Mutating a minibinder against a RusA family endodeoxyribonuclease

The target was a RusA family crossover junction endodeoxyribonuclease from Streptomycetaceae.

Target sequence: MIWDFVIPGIPLSVNSKDAKKKQRWIEHVRSCATGKLPEDGFPLSGDVSVSVTYFHSGGTDVDIDNILKRIIDGMYPEVMDDDAQIQDVSASRREMVGASFRNPPPIILPYLVSADPFVYVTVYAAMPQEELPWIGKMKR

Starting minibinder: RLEFPDDETYYVIVKNSEGEKLLVIIEVDDDDEEVTIRDFSEDDLAEIDGRSRVRVLEDGEIVVYN

Predicted complex (target, then binder):
């Protein structure tokens, strides 16, 4: 893991047509992604993998595939120079109420305790081409 | 910042932004930490209130009981 951060709130769908809401969400993402960003080693120059997890308190209308673009829009150029560096993406959602989380990253603990919706973002080095998941998932 | 360093069980009563009262249970055992979030019931108050290591919070603030 190279970088991680938390975005409090309900993520904006790429299908939202409200330009002001879009700008505020992207600015919010950028503030969260860069708030403690060290000056050395950033922006990242190599290829990366980005993972996004939406934690919610139940009954979500959020389509997980629609939240990636506006989160990524807030990450460059500060975290990586260009979104073209992203070789892998993943998105997940998790309901907090009625769940247990073993050894959660310390950065998300205050948000789990508040039990308000938030997004957890992680950045890794991109997976080497010969280690693609479909190669492993084709097992046998 | 928010840490639970002692090998104890911590109880936090929180009201989230949707107005739900929830119980967050943090169990710390050496190198392991488990966070459970569930609906808060009034029966939980009796168990929590009888312990010097637990404090009820309002307004979403977190207090670590000893």
């Amino acid at each position: 893991m190279i970088w991680d951060f938390v975005i409090p709130g309900i993520p904006l769908s790429v299908n939202s047509k409200d330009a002001k809401k879009k700008q505020r969400w992207i600015e919010h993402v950028r503030s969260c992604a860069t708030g403690k960003l060290p000056e050395d080693g950033f922006p990242l120059s190599g290829d990366v993998s980005v993972s996004v997890t939406y934690f919610h308190s139940g009954g979500t209308d959020v389509d997980i595939d629609n939240i990636l673009k506006r989160i990524i829009d807030g990450m460059y150029p500060e975290v990586m120079d260009d979104d073209a560096q992203i070789q892998d993406v993943s998105a997940s959602r998790r309901e907090m109420v009625g769940a247990s989380f073993r050894n959660p990253p310390p950065i998300i603990l205050p948000y789990l305790v508040s039990a308000d919706p938030f997004v957890y973002v992680t950045v890794y080095a991109a997976m080497p081409q010969e280690e693609l998941p479909w190669i492993g998932k084709m097992k046998r | 910042r928010l840490e639970f360093p002692d090998d104890e069980t911590y109880y936090v009563i929180v009201k989230n932004s949707e107005g739900e009262k929830l119980l967050v249970i943090i169990e710390v055992d050496d190198d392991d930490e488990e966070v459970t979030i569930r609906d808060f019931s009034e029966d939980d108050l009796a168990e929590i209130d009888g312990r010097s290591r637990v404090r009820v919070l309002e307004d979403g603030e977190i207090v670590v009981y000893n």

Binding was never measured, and every structure and outcome below is a computed prediction.

The first mutant combined Glu33Ala and Ile37Phe in the binder's third strand. Glu33 had paired backbones with target Asn103, while Ile37 had paired with target Gly98 and Ala99 and rested against Met96, Val97 and Leu112. The calculation strongly disfavored the pair. No reliable binding pose emerged, so contacts could not explain the loss, though phenylalanine may have been too bulky.

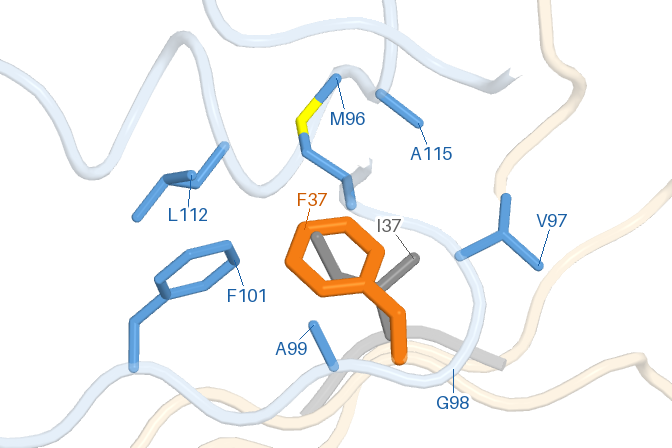
Ile37Phe near target Met96, Val97 and Leu112, with the old side chain gray, the new one orange and target residues blue. In every panel, a dashed line is a polar contact in that particular model; the text follows the consensus of the predictions, so the two can differ.

The second mutant carried Phe4Leu and Ile37Leu. Phe4, in a loop, had touched target Leu109, and Ile37 had lain against target Met96, Val97 and Leu112. This was heavily disfavored. Leu4 made no lasting contact, and Leu37 traded target Val97 and Leu112 for Phe101 and Ala115. Binder Val12 and Val14 also lost target Val113 and Ser114, suggesting looser packing along the target helix.

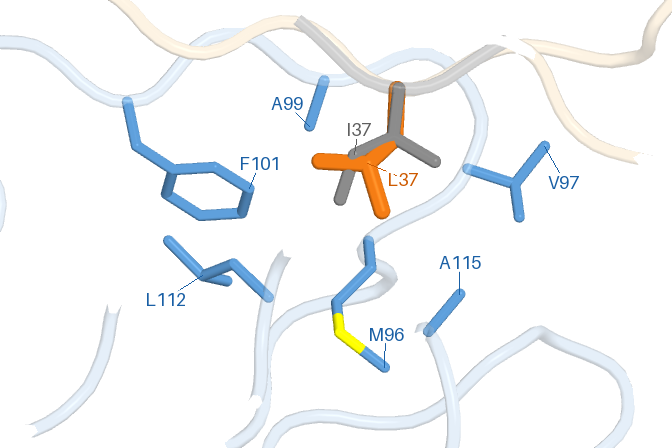
Ile37Leu among target Met96, Val97, Phe101, Leu112 and Ala115.

Next came Leu22Phe, in the second strand, and Ile37Val; both original residues had touched target Val97. The calculation disfavored this mutant. Phe22 added target Ala115, but Val37 no longer reached Leu112. Valine keeps isoleucine's strand-friendly beta branch with one carbon fewer, so it may have underfilled the site.

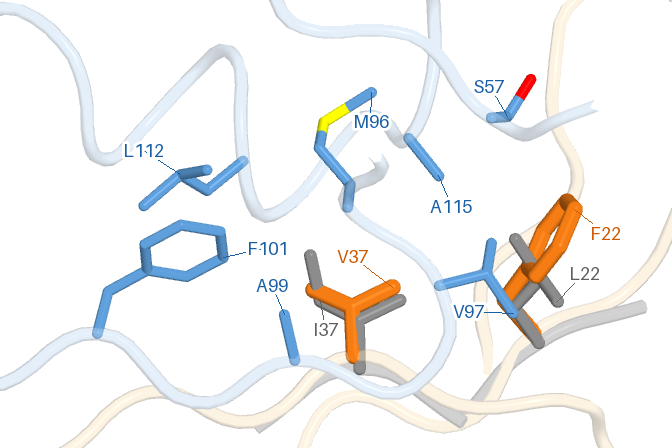
Ile37Val and Leu22Phe with target Met96, Val97, Leu112 and Ala115.

Phe4His and Glu34Ile replaced residues that had leaned on target Leu109 and Ser100, respectively. The combination was strongly disfavored, and the binder could not be placed with confidence. A polar histidine may have suited the leucine contact poorly, but neither mutation was tested alone.

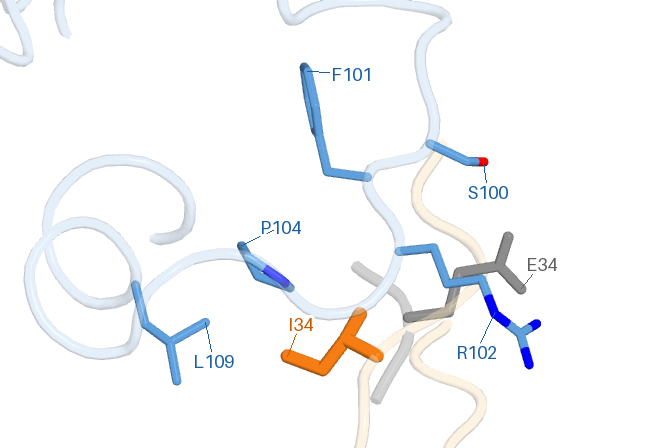
Glu34Ile, overlaid on the earlier pose, near target Ser100 and Arg102.

The fifth mutant paired Glu33Tyr with Tyr65Val. Glu33 had held target Asn103 only through its backbone, and Tyr65, in the fifth strand, had no stable target contact. The calculation favored this mutant, which became the working design. Tyr33 kept the backbone bonds, packed against target Asn103, Pro104 and Leu109, and hydrogen-bonded to the Pro104 backbone. Val65 stayed out of the interface, so the ring covering nonpolar surface was the likelier cause.

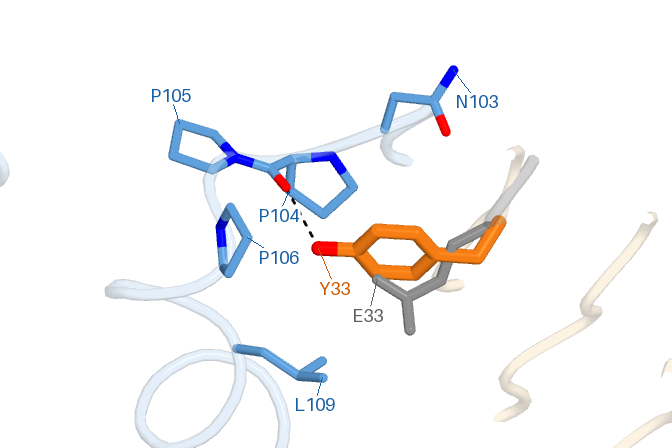
Glu33Tyr beside target Asn103, Pro104 and Leu109.

Glu20Gln and Tyr33Phe were made on that background. Glu20 had grazed target Ser57, and Tyr33 had both packed and hydrogen-bonded at Pro104. The calculation had no real preference, and the working design stayed. Phe33 lost the bond to target Pro104 but still covered it and Leu109, while Gln20 hydrogen-bonded to Ser57. The ring probably mattered more than the hydroxyl, unless the new bonds compensated.

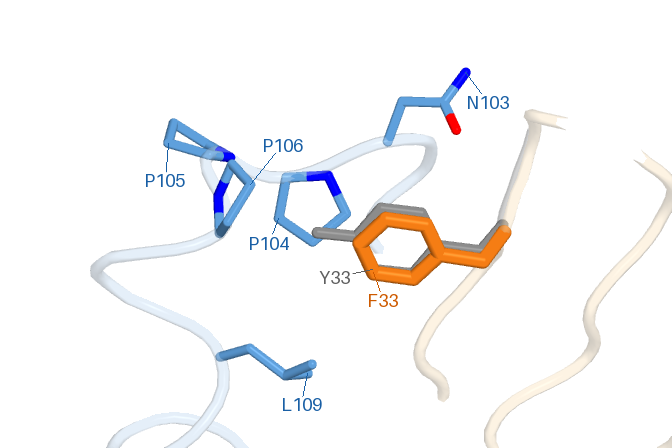
Tyr33Phe beside target Asn103, Pro104 and Leu109.

In the seventh mutant, Leu2Ile changed a loop residue lying on target Pro106 and Leu109, and Glu18Leu changed one that had brushed Ser57. It was neither favored nor disfavored, and was dropped. Ile2 kept both contacts, as might be expected of a similar hydrophobe, and Leu18 met target Pro117 without evident benefit.

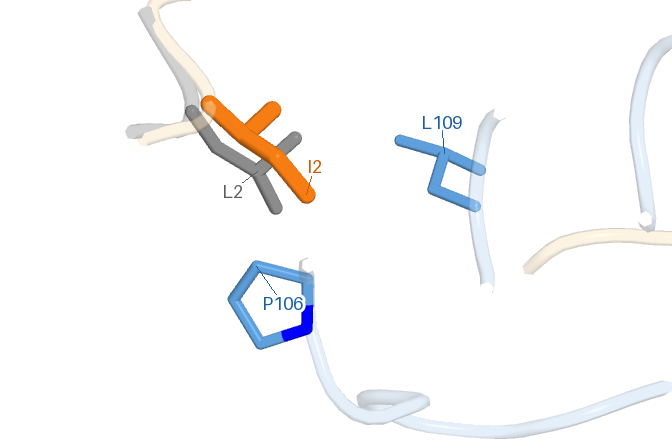
Leu2Ile with target Pro106 and Leu109.

Ser17Asn and Thr36His altered the binder's hydrogen-bond partners for target Asp116 and Ser100, respectively. The result was about level with the working design and was not kept. Both replacements preserved those bonds and added packing, although binder Asn16 lost its packing against target Ala115. These sites seemed to accept other polar side chains.

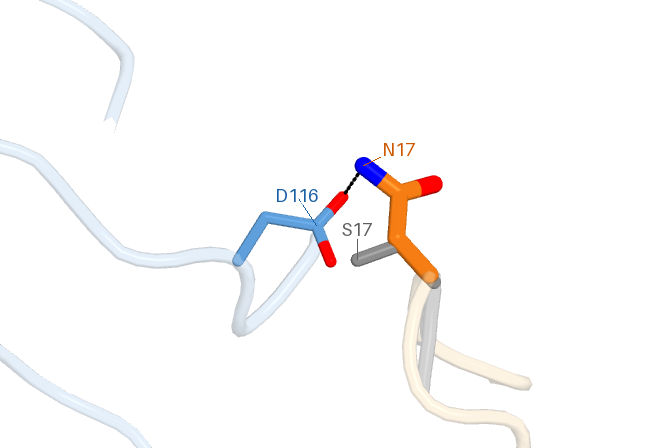
Ser17Asn next to target Asp116.

The ninth mutant combined Asp32Asn and Asp39Met. Asp32 had formed a salt bridge with target Arg102 and a hydrogen bond with Asn103; Asp39 had only skimmed Val97. The calculation disfavored it by a wide margin and gave no trustworthy pose. Losing the salt bridge or placing a greasy methionine at the interface edge could have contributed, but the cause remained unclear.

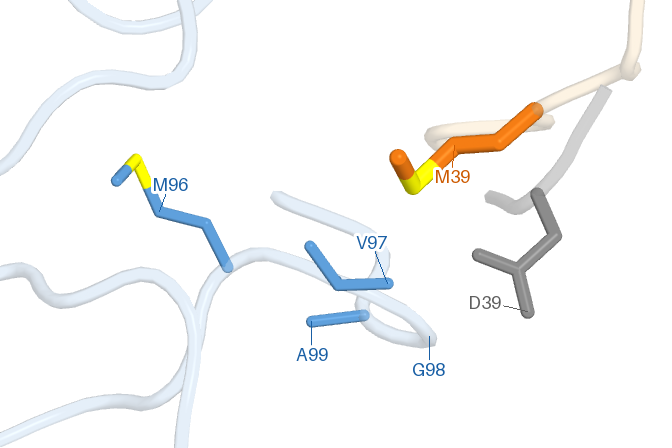
Asp39Met, overlaid on the earlier pose, near target Met96, Val97 and Gly98.

Asp32His and Glu34Met followed, replacing the same partner of target Arg102 and a residue that had touched Ser100. The calculation was indifferent, so neither was retained. His32 packed against target Arg102, and Met34 against Phe101 and Arg102. The salt bridge was evidently dispensable here, perhaps because packing replaced it, so its loss alone was a doubtful explanation for the previous mutant.

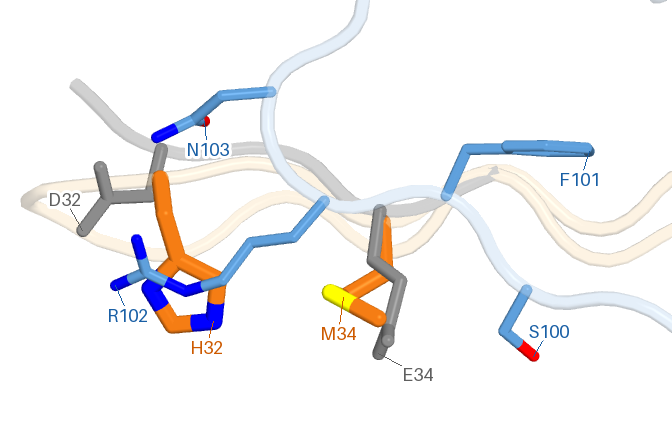
Glu34Met and Asp32His along target Ser100, Phe101, Arg102 and Asn103.

The eleventh mutant carried Tyr33His and Val54Pro. Tyr33 had covered target Asn103, Pro104 and Leu109, whereas Val54, in the fourth strand, had no persistent contact. This pair was disfavored. His33 kept only its backbone bonds, and binder Leu2 lost target Leu109. The smaller, more polar ring probably covered that patch poorly, though proline may also have disturbed the binder's sheet.

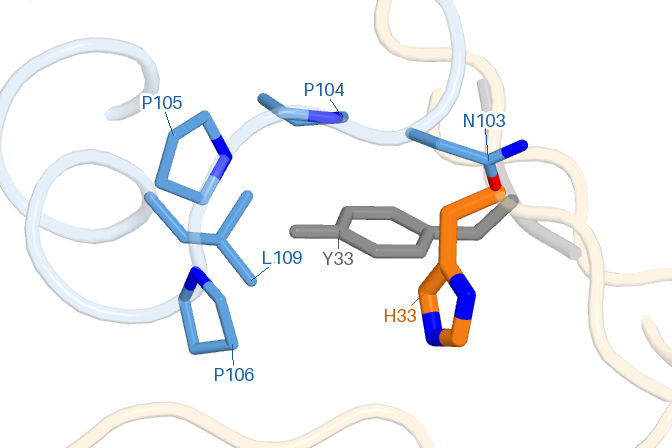
Tyr33His beside target Asn103, Pro104 and Leu109.

Val12Ile and Glu34Tyr changed residues that had rested on target Val113 and Ser100, respectively. They made little difference to the calculation and were left behind. Ile12 stayed on target Val113 while Tyr34 shifted to Arg102, apparently an even exchange.

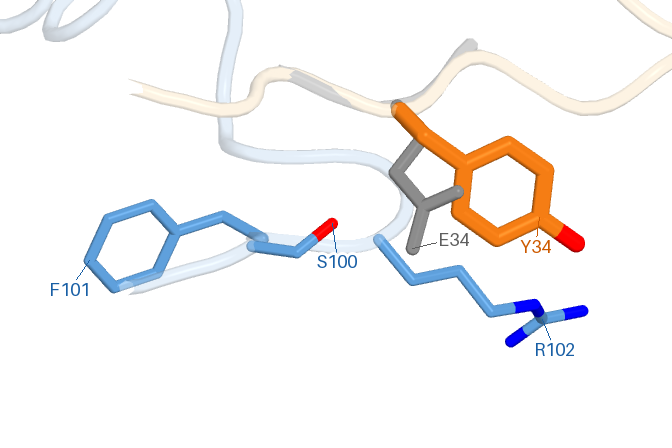
Glu34Tyr with target Ser100, Phe101 and Arg102.

Then came Val35Asn with Ile62Tyr. Val35 had paired backbones with target Phe101 and nestled against Pro104 and Leu112, and Ile62 had touched Leu109. The calculation sharply disfavored the mutant, leaving no dependable complex to inspect. Burying a polar amide among nonpolar residues was a plausible cost, as was crowding by the tyrosine.

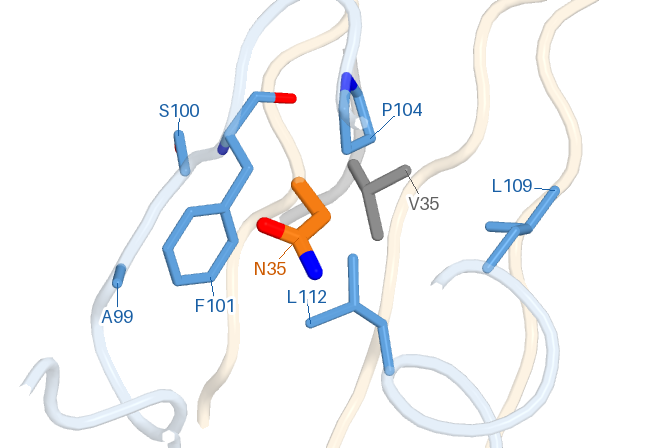
Val35Asn, overlaid on the earlier pose, near target Phe101, Pro104 and Leu112.

The fourteenth mutant joined Ile26Tyr to Ile37Met. Ile26 had lightly touched target Leu109 and Val113, and Ile37 had sat against Met96, Val97 and Leu112. It was strongly disfavored. Met37 exchanged target Val97 for Phe101, Tyr26 only grazed Val113, and the binder's first strand lost contacts with Val113, Ser114 and Ala115. Like the other replacements at 37, methionine may have lacked isoleucine's combination of size and branching.

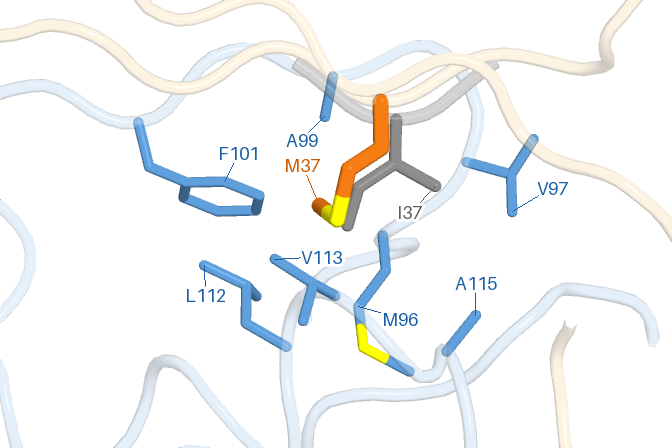
Ile37Met among target Met96, Val97, Phe101 and Leu112.

Tyr11Trp and Val14Ile both lay in the first strand, where Tyr11 had no steady partner on the target and Val14 had touched Ser114. The calculation favored this mutant, and it became the working design. Trp11 remained out of contact, Ile14 merely brushed target Val113, Ser114 and Ala115, and binder Val12 lost Val113. The contacts did not explain the gain, and neither mutation could be credited alone.

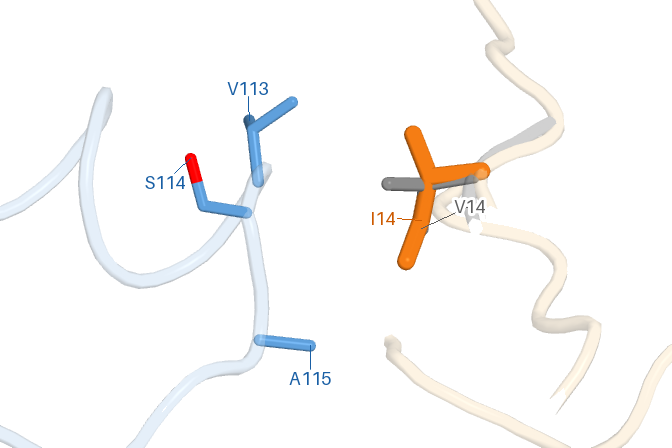
Val14Ile near target Val113, Ser114 and Ala115.

The sixteenth mutant added Glu20Gln and Val54Phe. Glu20 had skimmed target Ser57 and Val97, and Val54 had no regular contact. The calculation rated it about the same, so it was not adopted. Gln20 stayed peripheral, and Phe54 reached target Val113 while binder Val35 lost Leu112, changes that may have cancelled out.

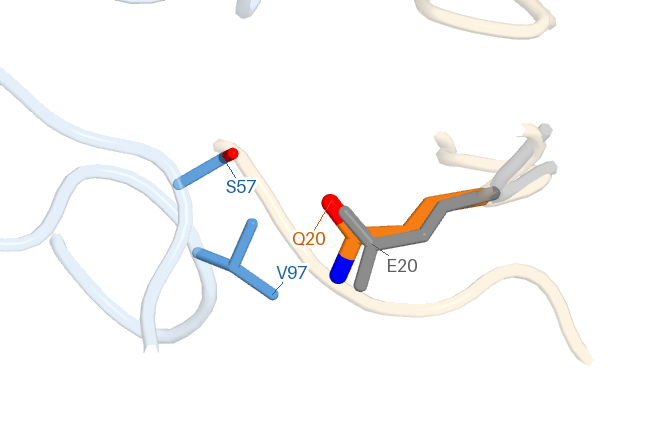
Glu20Gln near target Ser57 and Val97.

The best design was the fifteenth mutant, carrying Tyr11Trp, Val14Ile, Glu33Tyr and Tyr65Val. The calculation strongly favored it over the start and predicted its interface with confidence.

Final sequence: RLEFPDDETYWVIIKNSEGEKLLVIIEVDDDDYEVTIRDFSEDDLAEIDGRSRVRVLEDGEIVVVN

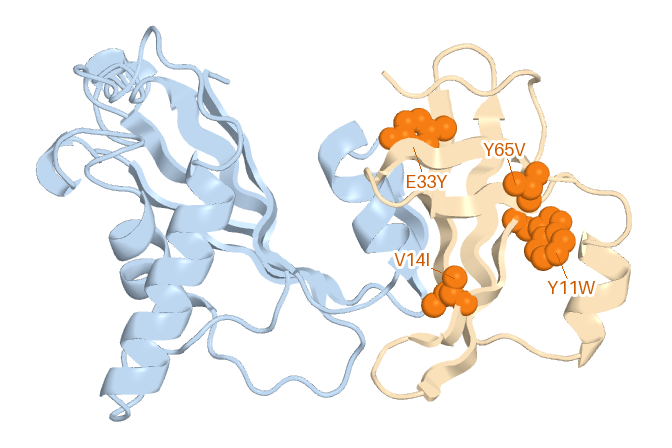
The whole final complex, with the target pale blue, the binder pale orange and side chains that differ from the start as orange spheres.

Overall, the predictions favored a binder strand whose positions 33, 35 and 37 paired backbones with target Asn103, Phe101, Ala99 and Gly98. They preferred tyrosine or phenylalanine at 33 over target Pro104 and Leu109, a nonpolar valine at 35, and isoleucine at 37 against target Met96, Val97 and Leu112. Hydrophobic binder residues at 2, 24, 56 and 62 covered the target's helical surface from Pro106 to Val113, while polar ones at 17 and 36 hydrogen-bonded to target Asp116 and Ser100. Binder position 34 tolerated methionine or tyrosine.

The predictions argued against replacing binder Ile37 or Phe4, putting histidine at 33 or asparagine at 35, introducing tyrosine at 26 or 62, and combining Asp32Asn with Asp39Met. Every mutant carried two mutations, so these preferences for single positions remained inferences.